Designing a minibinder against a phage tail assembly protein

A site built from helix, strand and loop poses a mixed chemical problem. Nonpolar side chains gain from being covered, while the polar groups beside them need new hydrogen-bond partners once water is displaced. Here the site belongs to a phage tail assembly protein, and the partner is a 63-residue minibinder. All structures and binding effects are computed rather than measured, and may be mistaken.

Target sequence: MSDTTFPLSKPITAHDEELTALTLRKLGPADARAVRALPYHIASDESVHIDPEAAAKYIVRMARIPMSSVDQLELSDFNGLAWMVAGFFLNQGSGPTTSSEGSSTTLPTSGA

Starting binder: SNRAERMVAQLAQMPNGDKAKMKANADAMVNGEVDGPYGWLTRLFQRYSESEKRRFIRLVESL

This is the structural model for those sequences.
């Protein structure tokens, strides 16, 4: 298994077990279909912003822990995990325009 | 252009955004490392002009 280990700054409880680290499996199309949202969006200035709700749902699937366990995470650990979730999508994509998949002509209208 | 400044701001939002983490991510980007969860930053950085890359490096060194 080529899973990634994410050490936690504080233990959490999942399935009546105390965890000090999470084992993160790779995401696939089934996970994206289940969550139905990207864990990020790209602003017109190319900055990437986390969608915390979608990111949390991906963390549940990646770490195989219930949402109640995700709610136990220190905020800094949640932030780190959320960025790792986004990275799985961004690194697997065909480039920085993955948010435009499907040949969408809808462009952000916000200026600089 | 302030593209380099926006990239520094992007790094500051990522895992705690402390100075050591920002420097480490910046070094990986400059070295062309595409491994790990932040390889997408390296790919984005590779599209910068040489002047934008140099400005970014100087900004990070001044942290």
């Amino acid at each position: 298994m080529s899973d990634t280990t994410f050490p936690l700054s504080k233990p959490i409880t999942a399935h009546d077990e105390e965890l000090t680290a999470l084992t993160l499996r790779k995401l696939g199309p089934a996970d994206a279909r289940a969550v139905r949202a990207l864990p990020y969006h790209i602003a017109s200035d190319e900055s990437v912003h986390i969608d915390p709700e979608a990111a949390a749902k991906y963390i549940v699937r990646m770490a195989r822990i219930p949402m109640s366990s995700v709610d136990q995470l220190e905020l800094s650990d949640f932030n780190g995990l959320a960025w790792m979730v986004a990275g799985f999508f961004l690194n697997q994509g065909s480039g920085p325009t993955t948010s435009s998949e499907g040949s969408s002509t809808t462009l952000p209208t916000s200026g600089a | 252009s302030n593209r380099a400044e926006r990239m520094v701001a992007q790094l500051a939002q990522m895992p705690n955004g402390d100075k050591a983490k920002m420097k480490a991510n910046a070094d990986a980007m400059v070295n062309g490392e595409v491994d790990g969860p932040y390889g997408w930053l390296t790919r984005l950085f590779q599209r910068y002009s040489e002047s934008e890359k140099r400005r970014f490096i100087r900004l990070v060194e001044s942290l």

Each mutant is made from, and compared with, the baseline, meaning the best design so far. The first baseline is the starting binder, which cannot be placed reliably on the target.

The modeled complex suggests that Y38W+R43T loosens binding. The edits enlarge an aromatic ring in a binder loop and remove a positive charge from helix 3. Neither design has a dependable placement, so contacts cannot explain the loss. The baseline stays.

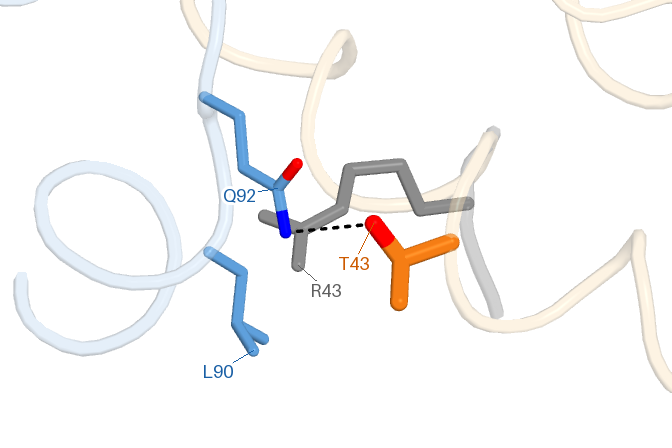
R43T near target L90 and Q92, with the old binder laid onto the new pose, the old side chain gray, the new one orange and target residues blue. Dashes in these pictures mark polar contacts in a single prediction; the text goes by what most predictions agree on, which may be fewer bonds.

Introducing Y38L+R47H lowers the binder's predicted affinity. The loop tyrosine becomes aliphatic, and a helix 3 arginine becomes a shorter, mostly neutral histidine. Again the geometry is too uncertain to interpret, and both edits are dropped.

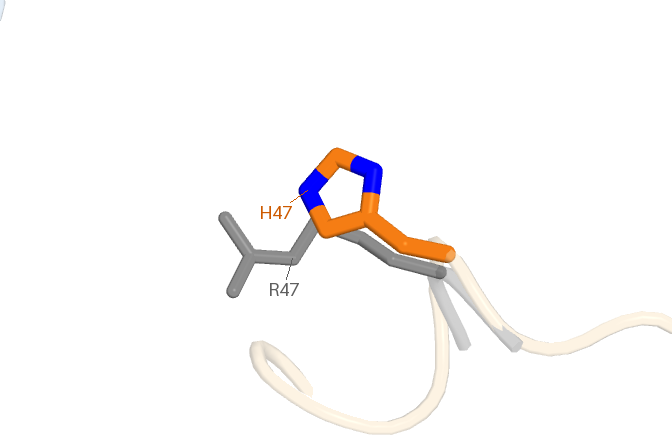
R47H, with the old binder laid onto the new pose and no target residue near enough to draw.

Once Y38G+L44R is introduced, the modeled interaction strengthens. The binder now takes a definite position, with R44 on helix 3 hydrogen bonding to the backbone of target E46. Arginine offers reach and hydrogen-bond donors that leucine lacks. Binder G38 makes no lasting contact, though removing the ring may also matter. This mutant becomes the baseline.

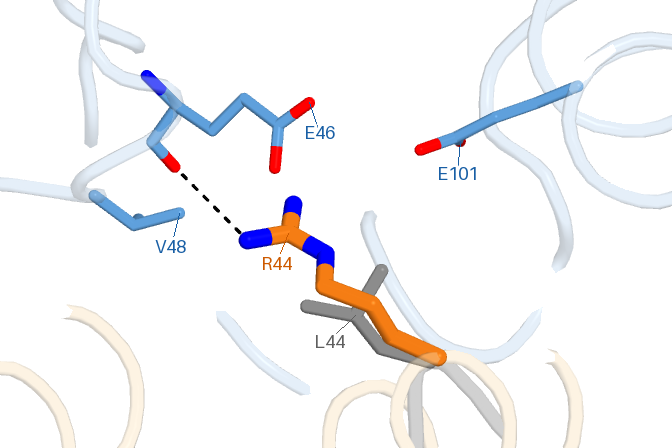
L44R near target E46, V48 and E101, with the old binder laid onto the new pose.

Predicted binding after Q13E+R43T is weaker. In the baseline, Q13 on helix 1 grazes target V48, H49, N79 and W83, while binder R43 hydrogen bonds to the backbone of target N91. Threonine may be too short to replace that bond, but the mutant has no reliable placement and either edit could be responsible. Neither is kept.

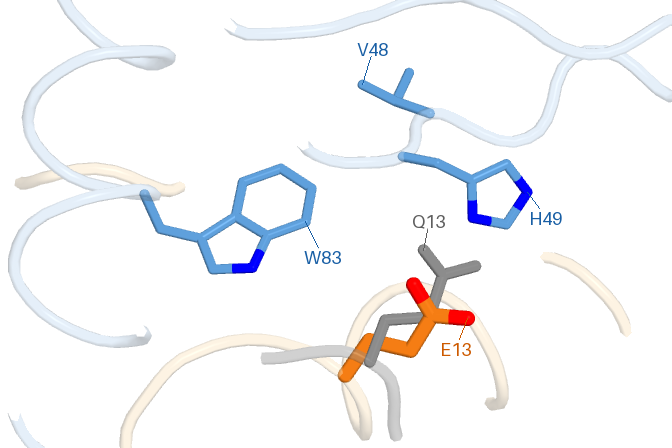
Q13E beside target V48, H49 and W83.

The model suggests that Q13T+R44Y loosens binding greatly. Threonine puts a branched side chain into helix 1, and tyrosine replaces the arginine that reaches the backbone of target E46. Losing that link plausibly helps unsettle the binder, whose position becomes uncertain. The baseline stands.

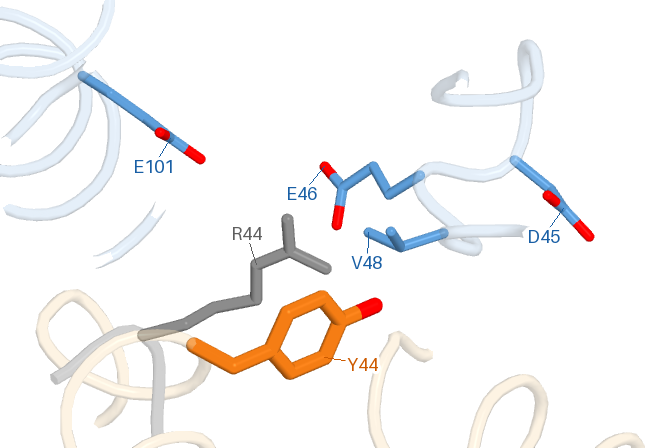
R44Y near target D45, E46, V48 and E101, with the mutant laid onto the earlier pose.

Introducing Q10I sharply lowers predicted affinity. Binder Q10, on helix 1, rests against target S47 and V48 and hydrogen bonds to the V48 backbone. Isoleucine's side chain cannot make that bond, and the mutant finds no clear placement, suggesting that this strand needs a polar partner. Glutamine stays.

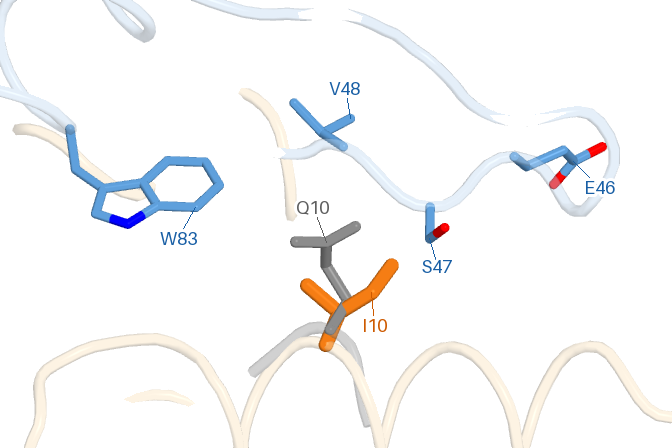
Q10I near target E46, S47, V48 and W83, with the mutant laid onto the earlier pose.

With P15F in place, the computed interaction strengthens. Binder P15, on helix 1, lies against target W83, yet phenylalanine makes no consistent contact. Instead, the backbone of neighboring M14 gains a hydrogen bond to target N79. The benefit may be indirect, with the removal of proline letting the backbone adjust. P15F is carried forward.

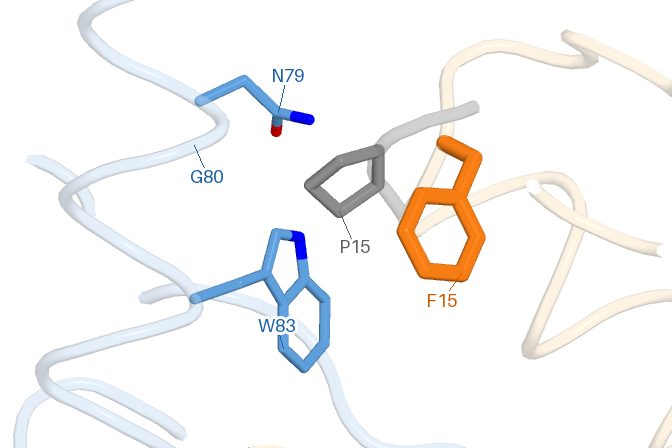
P15F beside target N79, G80 and W83.

The modeled complex suggests that R44L loosens binding. Arginine lies against target E46 and bonds to its backbone, whereas leucine only brushes target T97. A new hydrogen bond from the binder's Q13 backbone to target N79 apparently fails to compensate. This single edit supports a contribution from R44 itself, which is retained.

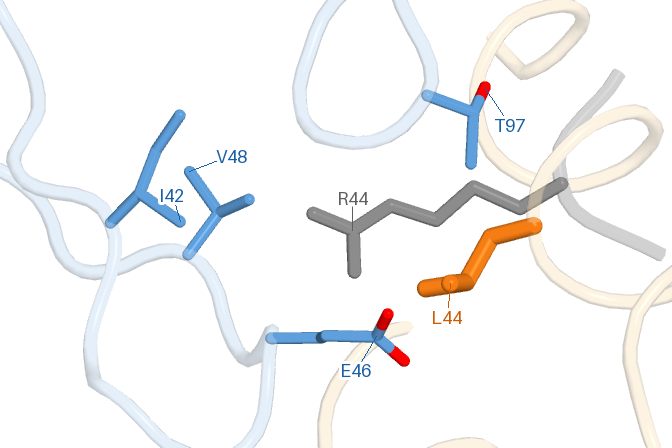
R44L among target I42, E46, V48 and T97.

Introducing F15P+S62A greatly lowers the expected affinity. The restored proline sits against target G80 and W83, while position 62 on binder helix 4 has no stable contact in either form. The added contact does not explain the loss, although the result agrees with the earlier gain from removing proline. Both edits are discarded.

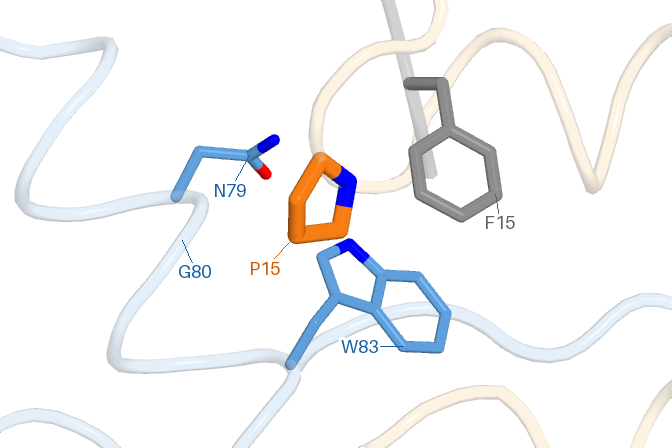
F15P beside target N79, G80 and W83.

Once Q13E+R44K is introduced, the predicted interaction persists essentially unaltered. Glutamate, similar in shape to glutamine, keeps the hydrogen bond to target H49 and the packing against H49 and W83. Lysine lies less closely against target E46 but still bonds to its backbone, so another long donor seems acceptable. The baseline is unchanged.

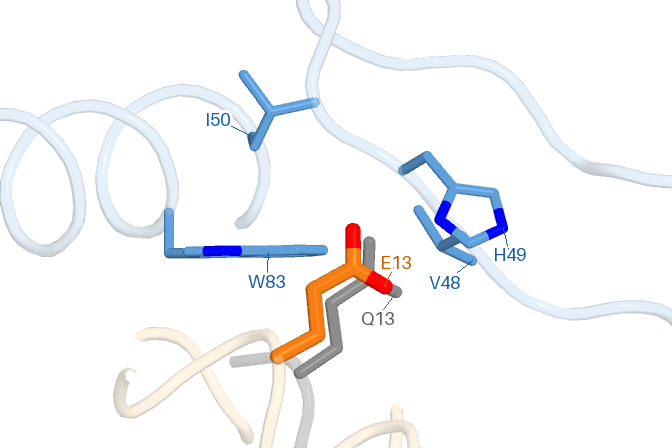
Q13E beside target V48, H49, I50 and W83.

The model indicates that G39A+R44A loosens binding. Both edits lie on binder helix 3. Alanine at 39 skims target N91 much as glycine does, but alanine at 44 gives up the contacts with target E46. That loss is the likelier cause, given R44L. Neither edit is kept.

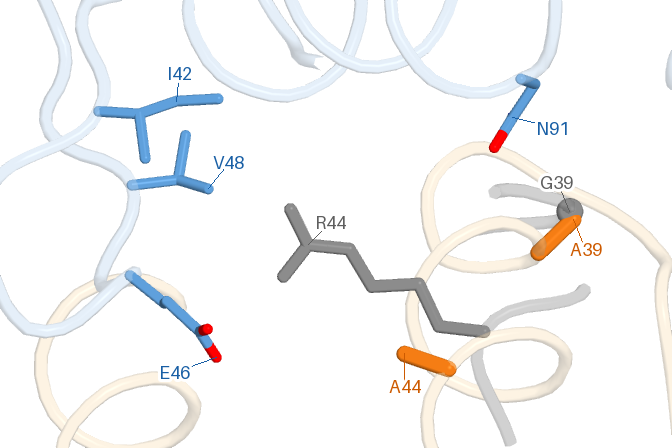
R44A and G39A with target I42, E46, V48 and N91.

Introducing Q10V+G39F lowers computed affinity steeply. Valine cannot replace glutamine's bond to the backbone of target V48, and phenylalanine adds bulk where glycine sits near target N91. Either could disrupt the fit, and the mutant cannot be positioned with confidence. The baseline holds.

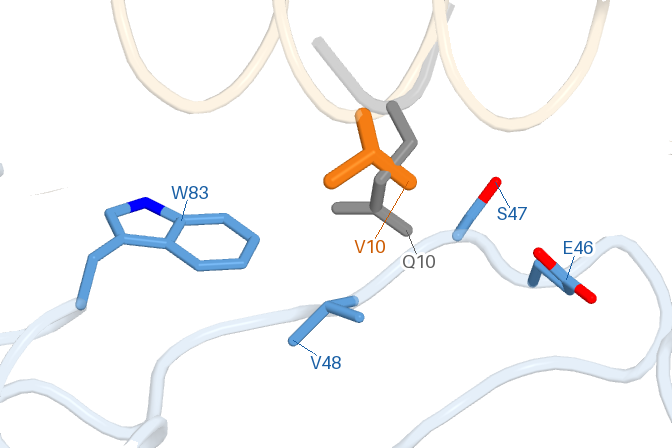
Q10V near target E46, S47, V48 and W83.

Once Q13E+G38F is introduced, the modeled interaction strengthens. Binder E13 preserves the contacts with target H49 and W83. In the binder loop, F38 lightly touches target W83 and N91, where glycine grazes only N91. Extra aromatic cover may help, but the contact change is small and the edits are not separated. Both enter the baseline.

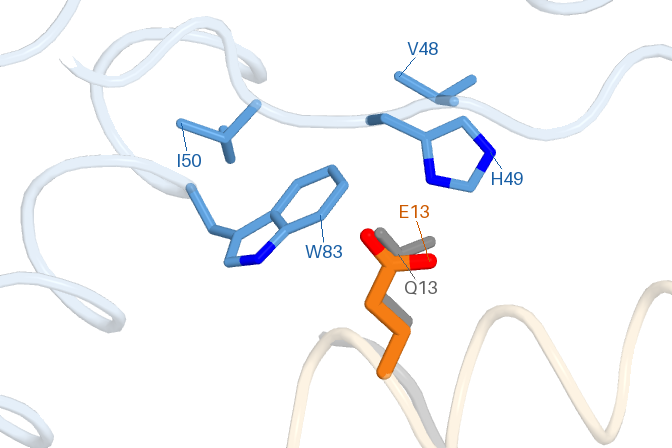
Q13E with target V48, H49, I50 and W83.

Predicted binding after F38Y+R43A is weaker. Tyrosine lies more fully against target W83, and the binder's G39 backbone gains a hydrogen bond to target N91. Alanine, however, loses arginine's packing against target S94. That loss, or a cost of the added hydroxyl, may outweigh the gains. The mutant is set aside.

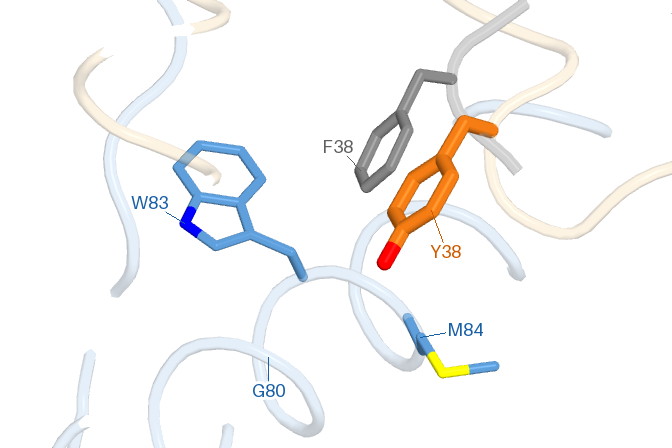
F38Y beside target G80, W83 and M84.

The model suggests that M14K+N16K loosens binding greatly. Binder M14 covers part of target W83 and bonds through its backbone to target N79, which the binder's loop residue N16 just reaches. The mutant has no dependable placement, perhaps because two new charges suit this patch poorly, one of them replacing a nonpolar contact. Neither lysine is kept.

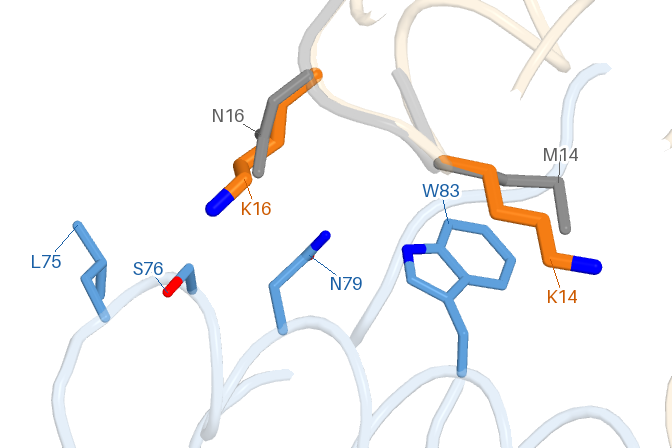
M14K and N16K near target L75, S76, N79 and W83, with the mutant laid onto the earlier pose.

Introducing Q10K+R43K raises predicted affinity. Binder K10 keeps the bond to the target V48 backbone and now lies against target W83 and A112, a plausible use of lysine's long hydrocarbon stem and donor tip. Binder K43 stays against target S94 and adds a hydrogen bond to it.

The binder also shifts. Its E13 backbone bonds to target N79, and its N16 settles against target S76 and bonds to that backbone. Meanwhile binder R6 loses its packing and hydrogen bond with target D45, and E13 loses its bond to target H49. Neither edit can be credited alone, and both are kept.

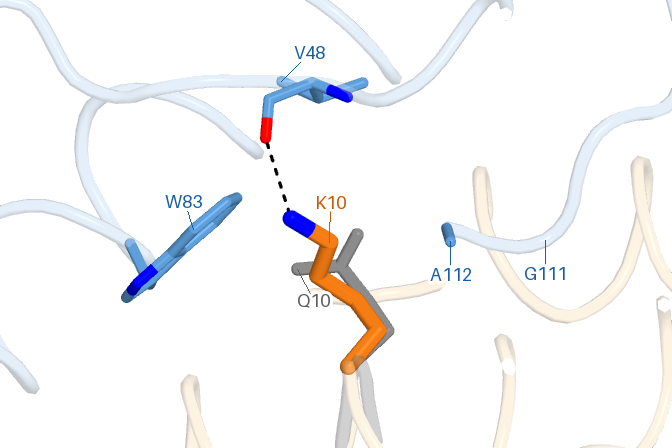
Q10K near target V48, W83, G111 and A112, with the old binder laid onto the new pose.

The best design overall carries Q10K+Q13E+P15F+Y38F+R43K+L44R. It has a confidently modeled interface and is predicted to bind far better than the starting binder.

Final binder: SNRAERMVAKLAEMFNGDKAKMKANADAMVNGEVDGPFGWLTKRFQRYSESEKRRFIRLVESL

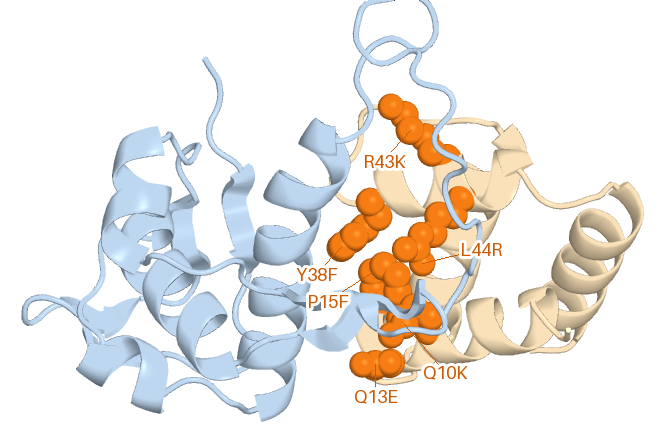
The whole final complex, with the target pale blue, the binder pale orange and side chains that differ from the start as orange spheres.

The predictions favor a binder that surrounds target W83 and makes hydrogen bonds around that center. Binder K10, E13, M14, F38 and W40 all lie against this tryptophan. Binder P37 and F38 cover target M84, and W40 also reaches target V48 and L90. The binder backbone at 36, 37, 39 and 40 bonds to target N91, while binder N16 engages target S76 and N79.

The favored side chains at the edges are long hydrogen-bond donors: lysine or glutamine at 10 for the target V48 backbone, arginine or lysine at 44 for the target E46 backbone, and lysine or arginine at 43 near target S94. Position 13 accepts glutamine or glutamate, and position 15 does better with phenylalanine despite its lack of direct contact.

Single edits argue against isoleucine at 10, proline at 15 and leucine at 44. Paired edits give less certain warnings against short side chains at 43, bulk at 39, and lysines at 14 and 16.